Mutational analysis of a minibinder against a Chloroflexota response regulatory domain

The starting design is an 88-residue minibinder, rich in charged residues, with two helices joined by a glycine- and aspartate-rich loop. It has no reliably defined position on its target, a response regulatory domain-containing protein from Chloroflexota, of which the sequence shown may be a single domain. All structures, and all gains, losses and neutral effects described here, are computed rather than measured.

Target sequence: MRRLQILFVDNDANVHSRMQQALERDFAVQCVRSIHEAVSYLNAPVLPDILITEVMIGQENGLDLCRYVRGISTLRHLPIMLLTSRTALQDKVAGFSAGADDYVVKPFDPHHLTARIRLLSRIKRIERKASNNPGINA

Starting binder sequence: ERDFDDFDEALLRELRRLRRRYRRMRRLFREAVERFNARYPSGGGDDDDGDDWPPFFEEIDREYFKPRERMLEEFIDELEFRRRRKHQ

Here is the predicted structure of the unmutated complex.
């Protein structure tokens, strides 16, 4: 059985440590600090199963990463979770409008985060299968 | 309180687009879960890939779809109320 592969994008190395600690029992976690690094990983032959990104990545906007992913056909159905301290409804709407599938506010409960990751992965897998095999009679 | 303006109109349009997207996703997901459960009754997934497959639509609807739709509905209702008040 293969563990789900997570690409986590956040400029803060302390958050990387917390993310690894929270998720390493259940997932393989690759942490990067910038959109450039994330894009390099996403252009590699083996893709992650889920992208988790902060909205504020230093001076960069994680929503631009979301738009990038959704604009590329091979990445279009990649599950995207935003994990951020921003709590305003306008921030959540902007995240979903940019193509994020879930929005989690820091600080997080590791058990809840693990459950959210598994749920999102299953939802997007079904969405991908529906998109790749549309019913002729639908 | 500020008046309803062109930014608010554009935001309302985007919120309605998102609501349509989530309603479509929910319907497709429900149908997919029902097909899976008909093929594999009473089971979590039959493979051990670390993704437990308890495709209970009601749990997923409660945890994923309903909260997002509720958030969108609340913000849409607030903007529609402001728009209506501007025209009274």
């Amino acid at each position: 059985m293969r563990r789900l592969q997570i690409l986590f994008v956040d400029n803060d190395a302390n958050v990387h440590s917390r993310m690894q600690q929270a998720l390493e029992r259940d997932f393989a976690v690759q942490c990067v600090r910038s959109i450039h690094e994330a894009v390099s990983y996403l252009n590699a032959p083996v893709l992650p199963d889920i992208l988790i990104t902060e909205v504020m990545i230093g001076q960069e906007n994680g929503l631009d990463l979301c738009r990038y992913v959704r604009g590329i056909s091979t990445l279009r159905h990649l599950p995207i979770m935003l994990l951020t301290s921003r709590t305003a409804l306008q921030d959540k709407v902007a995240g979903f409008s940019a193509g994020a599938d879930d929005y989690v506010v820091k600080p997080f409960d590791p058990h809840h985060l693990t459950a959210r990751i598994r749920l999102l992965s299953r939802i997007k897998r079904i969405e991908r299968k529906a998109s790749n095999n549309p019913g002729i009679n639908a | 309180e500020r008046d309803f303006d062109d930014f608010d109109e554009a935001l309302l349009r985007e919120l309605r687009r998102l609501r349509r997207r989530y309603r479509r996703m929910r319907r497709l997901f429900r149908e997919a879960v029902e097909r899976f459960n008909a093929r594999y009754p009473s089971g979590g997934g039959d493979d051990d890939d670390g993704d437990d497959w308890p495709p209970f639509f009601e749990e997923i609807d409660r945890e994923y779809f309903k909260p997002r739709e509720r958030m969108l509905e609340e913000f849409i209702d607030e903007l529609e109320f402001r728009r209506r008040r501007k025209h009274q």

Each mutant is made from, and compared with, the best design up to that point, called the parent. All mutations are in the binder.

1. With Ala38Arg, the binder is predicted to bind the target about as well as the parent does. The mutation replaces a methyl group in the first helix with a long, positively charged side chain. Neither design settles into a dependable position on the target, so no contacts can be assigned, and the starting design remains the parent.

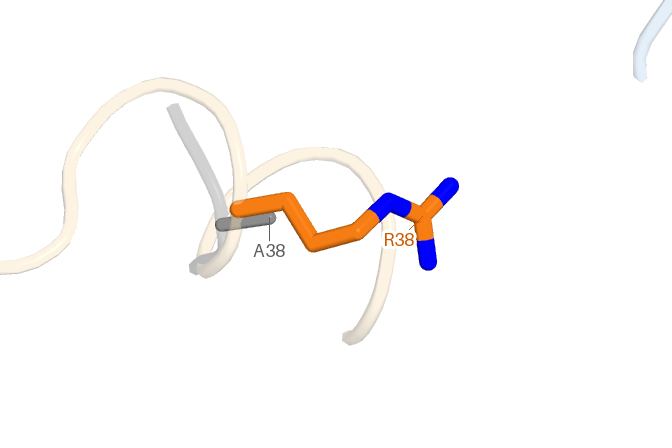
Ala38Arg, with the old binder laid onto the new pose and no target residue close enough to draw; close-ups show the old side chain in gray, the new one in orange and target residues in blue. These views use one predicted model apiece and draw its polar contacts as dashes; the text follows the consensus of the predictions, so the two can differ.

2. Arg68His, in the second helix, favors predicted binding. The binder now takes up a defined position, in which His68 rests against target Phe96 and forms a hydrogen bond with target Asp102. Histidine probably suits this spot because its compact ring can lie against an aromatic neighbor while offering a polar nitrogen to a carboxylate, with less flexibility to give up than arginine. This mutant becomes the parent.

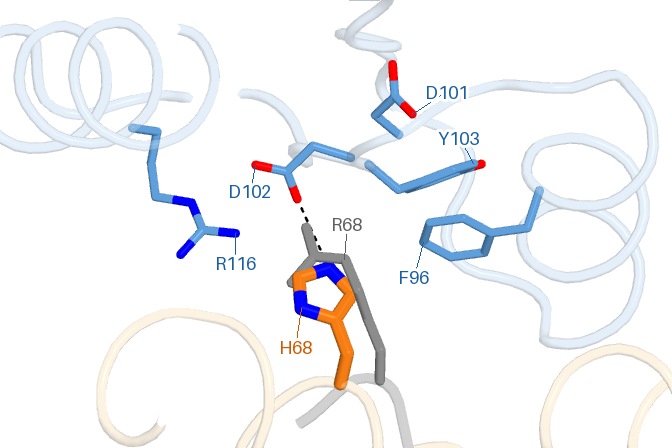
Arg68His, shown with target Phe96, Asp101, Asp102, Tyr103 and Arg116.

3. Ala32Leu weakens predicted binding. In the parent, Ala32 of the first helix only grazes target Ile126 and Ala130. A larger hydrophobic side chain could in principle fill out that contact, but the mutant can no longer be placed reliably. The parent's contacts do not explain the loss, and the mutation is not kept.

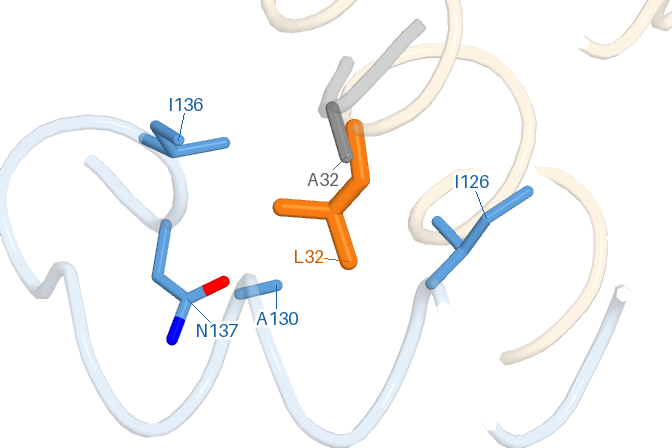
Ala32Leu, shown with target Ile126, Ala130, Ile136 and Asn137.

4. The computed effect of Ala32Leu + Tyr64Phe on binding is unfavorable. In the parent, Tyr64 of the second helix lies against target Ile123 and makes a hydrogen bond to the backbone of target Asp101. Phenylalanine keeps the ring but lacks the hydroxyl group, and the binder's position again becomes uncertain. Because Ala32Leu is detrimental by itself in this parent, the loss cannot be assigned to Tyr64Phe. Neither mutation is retained.

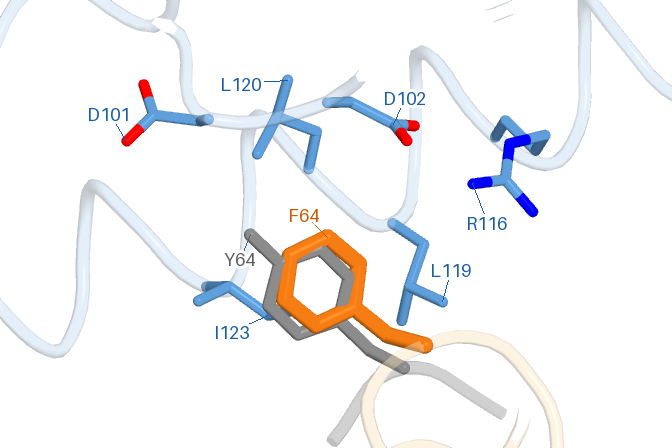
Tyr64Phe, shown with target Asp101, Asp102, Arg116, Leu119, Leu120 and Ile123.

5. For Trp53Glu, modelled binding is weaker than that of the parent. Trp53, in the binder's loop, leans on target Arg125 and Ile126, whereas the glutamate mutant has no well-defined binding mode. Although a negative charge might seem a good match for the arginine, a carboxylate is a poor neighbor for isoleucine. Losing the ring's cover may also matter at a stage when the interface is easily disrupted. Trp53 stays.

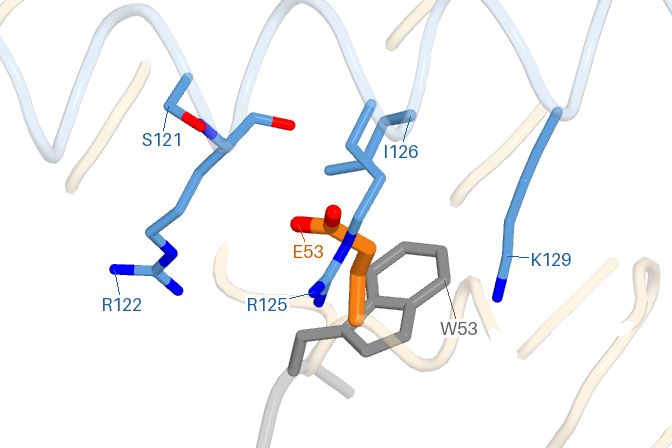
Leu18Tyr is not yet present in this view of Trp53Glu, laid onto the earlier design's pose with target Ser121, Arg122, Arg125, Ile126 and Lys129.

6. With Leu18Tyr, the binder is expected to bind the target far more loosely. Leu18, in the first helix, fits against target Val93 and Phe96 in an entirely hydrophobic contact. Tyrosine is longer, more rigid and polar at its tip, and with it the binder has no settled position. The likely interpretation is that this patch accommodates a branched aliphatic side chain much better than a phenol ring. Leucine is retained.

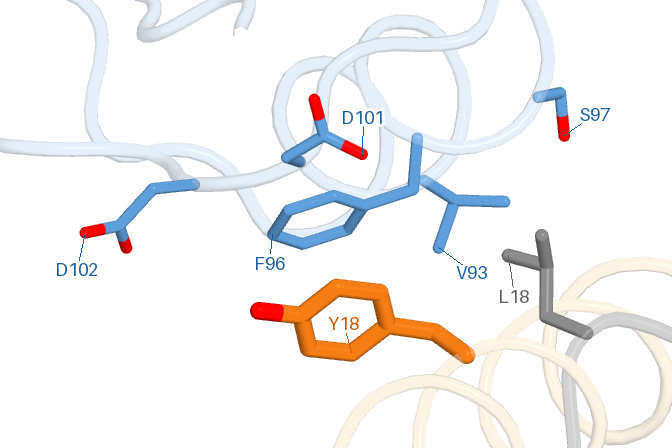
Leu18Tyr, shown with target Val93, Phe96, Ser97, Asp101 and Asp102.

7. Glu63Arg, in the second helix, strongly disfavors predicted binding. In the parent, Glu63 forms a hydrogen bond to target Arg116 through its backbone, and the mutant cannot be placed with confidence. Arginine has the same backbone groups, so that bond does not itself explain the result. More plausibly, reversing the charge is costly beside a target helix that carries Arg116 and Arg122. The parent is unchanged.

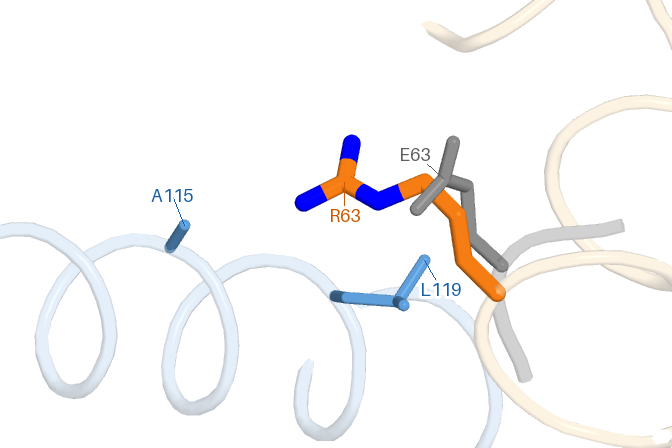
Glu63Arg, shown with target Ala115 and Leu119.

8. Glu63Lys weakens predicted binding, though less severely than Glu63Arg. The defined binding mode, with its backbone hydrogen bond to target Arg116, is again lost. Two differently shaped cations now give the same direction of effect, which supports an electrostatic explanation, although it does not separate the loss of a negative charge from the addition of a positive one. Glu63 is kept.

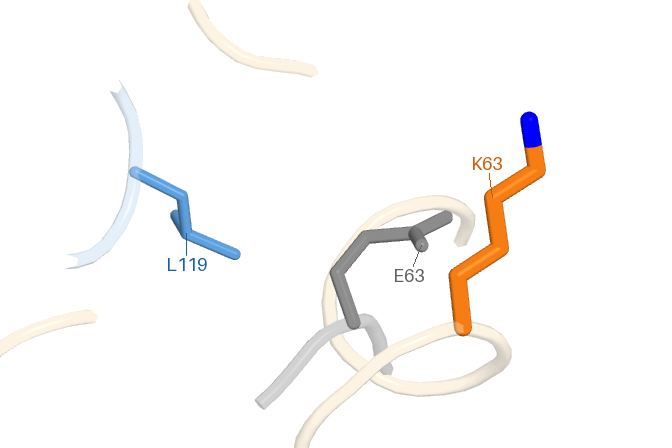
Glu63Lys, shown with target Leu119.

9. The predicted effect of Glu14Leu is unfavorable. Glu14, in the first helix, does two jobs in the parent, lying against target Val93 and forming a hydrogen bond with target Ser97. Leucine could supply the nonpolar contact, but its side chain cannot make the hydrogen bond, and the mutant's placement is unresolved. This suggests that the edge of the hydrophobic patch needs a polar tip, and glutamate remains.

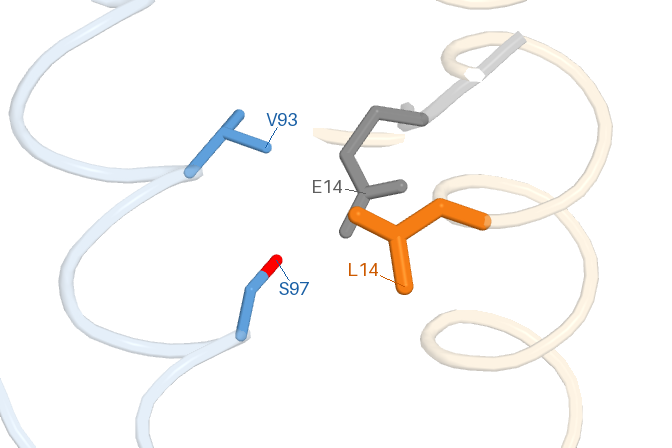
Glu14Leu, shown with target Val93 and Ser97.

10. For Phe29His + Leu72Phe, computed binding is much stronger than that of the parent. In the first helix, Phe29 contacts target Ile123 and Ile126; His29 keeps these contacts and also meets target Glu127. In the second helix, Leu72 has no consistent partner, whereas Phe72 reaches target Phe96. Elsewhere, binder Glu14 comes to rest against target Ser97, and binder Arg35 against target Ile136.

Histidine plausibly suits a boundary between hydrophobic and acidic residues, while the new phenyl ring adds aromatic contact near binder His68. Neither mutation is examined alone, so the gain belongs to the pair. The double mutant becomes the parent.

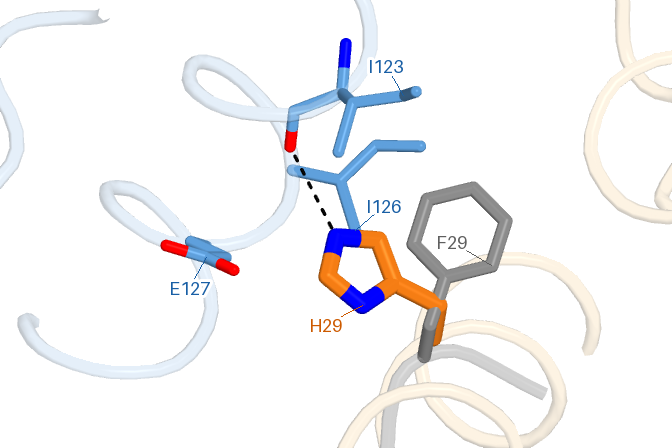
Phe29His, shown with target Ile123, Ile126 and Glu127.

11. With Pro67Arg, the binder is predicted to bind more loosely. Pro67, in the second helix, makes no lasting contact with the target. Arg67 forms a salt bridge with target Asp102 but also comes close to the like charge of target Arg116. Other contacts shift: binder Asp61 gains a salt bridge with target Arg122, and binder Asp61 and Phe65 take the place of Ile60 against target Ile123. Binder Arg35 also leaves target Ile136.

Repulsion, or a change in helix shape once the proline is gone, may outweigh the new salt bridges. The mutation is not carried forward.

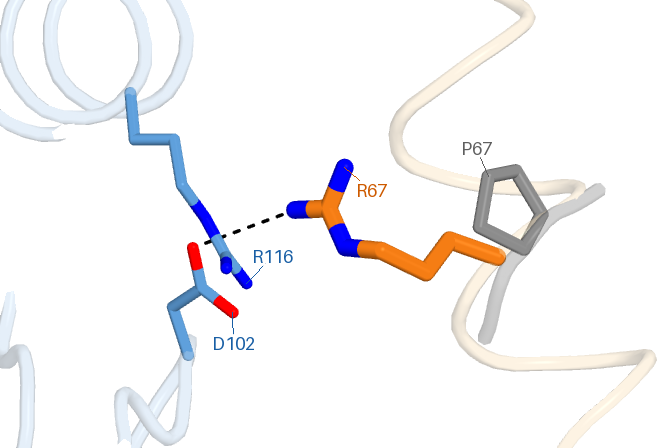
Pro67Arg, shown with target Asp102 and Arg116.

12. Leu79Ile, late in the second helix, has a neutral influence on predicted binding. Leucine just brushes target Leu89, and isoleucine makes fuller contact with it. The two side chains are alike in size and hydrophobicity, and the closer fit at this end of the interface appears to add little. The parent keeps Leu79.

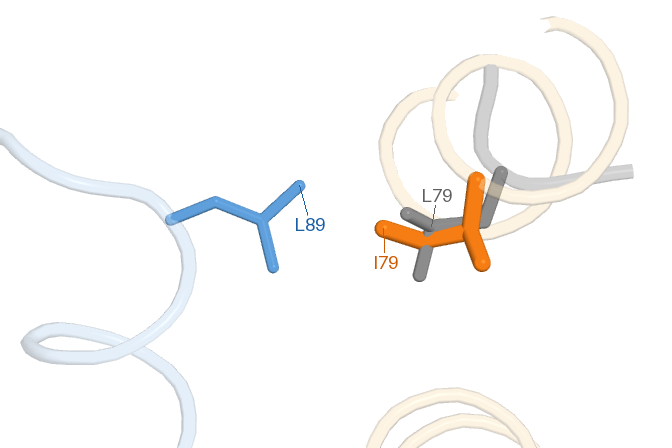
Leu79Ile, shown with target Leu89.

13. Phe36Ile strengthens predicted binding. Phe36, in the first helix, does not engage the target consistently, but Ile36 sits against target Ile126, which binder His29 and Trp53 also contact. The smaller, branched side chain probably fits this hydrophobic cluster in a way that the flat ring does not. This mutant becomes the parent.

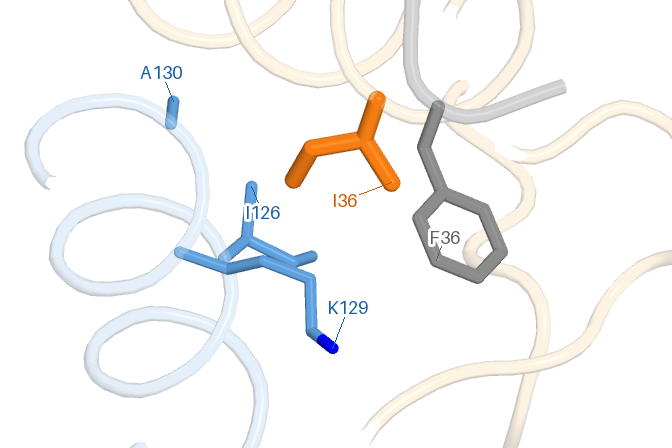
Phe36Ile, shown with target Ile126, Lys129 and Ala130.

14. The computed effect of Ala38Arg + Trp53His is essentially null. Position 38 has no stable target contact with either side chain. In the loop, Trp53 lies against target Ile126 and Lys129, and His53 gives up these contacts at no evident cost. The contrast with Trp53Glu may mean that a neutral ring is better tolerated than a carboxylate, or that the improved parent depends less on this position. Neither mutation is adopted.

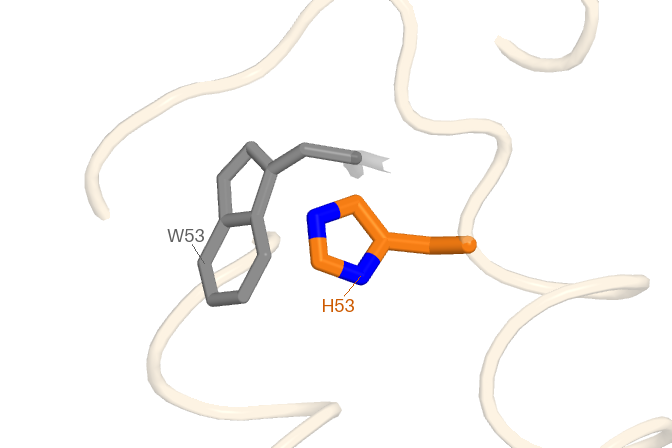
Trp53His, with the old binder laid onto the new pose and no target residue close enough to draw.

15. For Ile60Ala, modelled binding is on par with that of the parent. Despite its much smaller side chain, Ala60 in the second helix still contacts target Ile123. Binder Tyr22 gains a hydrogen bond to the backbone of target Asp101, while binder Ile36 loses contact with target Ile126. These changes may offset one another, and bulk at position 60 seems dispensable. The parent is unchanged.

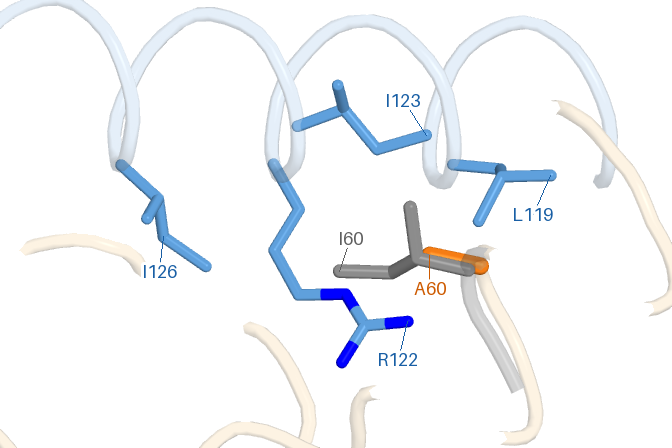
Ile60Ala, shown with target Leu119, Arg122, Ile123 and Ile126.

16. With Ala38Arg alone in the current parent, the binder is expected to bind about as well as before. Neither alanine nor arginine holds a contact with the target, and a new contact between binder Asp52 and target Arg122 brings no clear benefit. Together with mutants 1 and 14, this suggests that position 38 lies outside the working interface. Ala38 stays.

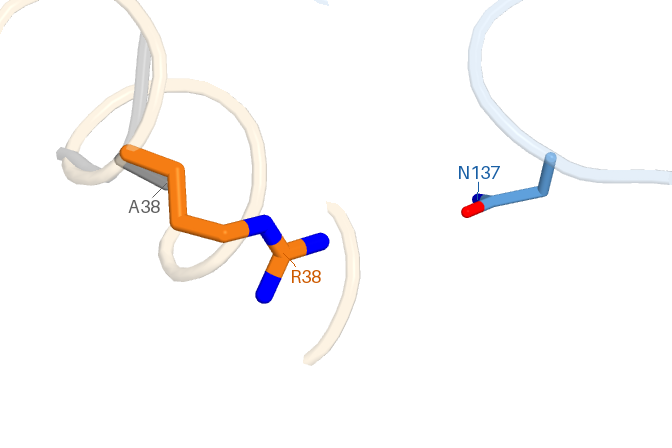
Ala38Arg, shown with target Asn137.

17. Leu15Thr + Ala32Leu, both in the first helix, has a neutral influence on predicted binding. Thr15 preserves the contact of Leu15 with target Val93, and Leu32 presses against target Ile126 and Ala130, which alanine only skims. Binder Phe75 gains contact with target Val93, and binder Leu79 with target Leu89. However, binder Arg21 loses its hydrogen bond to the backbone of target Phe96, and binder Tyr64 parts from target Leu120.

Gains and losses may cancel. Leu32 can evidently be accommodated here, unlike in mutants 3 and 4, but whether this reflects the newer parent or Thr15 is unresolved. Neither mutation is kept.

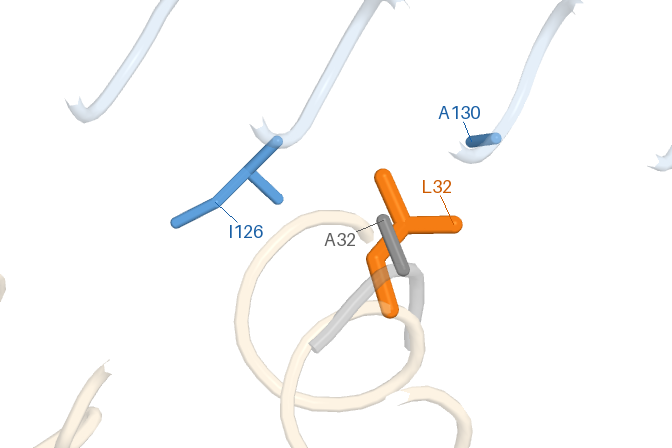
Ala32Leu, shown with target Ile126 and Ala130.

The best design overall is mutant 13, which carries Phe29His + Phe36Ile + Arg68His + Leu72Phe. It is predicted to bind far better than the starting design, and its interface is modelled with confidence.

Final binder sequence: ERDFDDFDEALLRELRRLRRRYRRMRRLHREAVERINARYPSGGGDDDDGDDWPPFFEEIDREYFKPHERMFEEFIDELEFRRRRKHQ

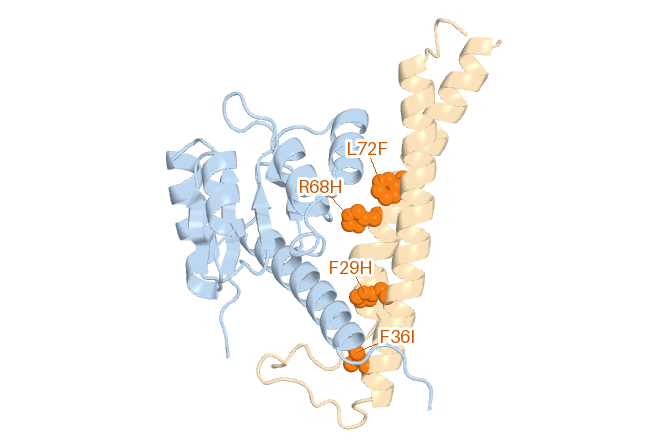
The final complex, with the target in pale blue, the binder in pale orange and the side chains that differ from the start as orange spheres.

The predictions favor a binder that covers two hydrophobic patches on the target. The first, formed by target Leu89, Val93 and Phe96, is met by binder Leu11, Leu15, Leu18, Met71, Phe72 and Phe75. Here the models favor leucine over tyrosine at position 18 and a compact ring with hydrogen-bonding ability at 68, where histidine links target Phe96 and Asp102. The second patch, around target Ile123 and Ile126, is met by binder His29, Val33, Ile36, Trp53, Pro55, Ile60 and Tyr64. A branched aliphatic side chain is preferred at 36, and histidine at 29 is favored in combination with phenylalanine at 72.

Polar groups line these patches. Binder Glu14 forms a hydrogen bond with target Ser97, and binder Arg21 and Tyr64 bond to the target backbone at Phe96 and Asp101, respectively. Binder Asp49, Asp52 and Glu59 form salt bridges with the basic stretch of target Arg122, Arg125 and Lys129, although these are not tested by mutation.

The predictions argue against positive charge at binder position 63, arginine at 67, glutamate at 53, tyrosine at 18 and leucine in place of Glu14. Leucine at 32 is at best neutral, and the substitutions tried at 38, 60 and 79 make little computed difference. An added contact or salt bridge is therefore not enough in itself: the favored side chains match both the shape and the charge of their surroundings on the target.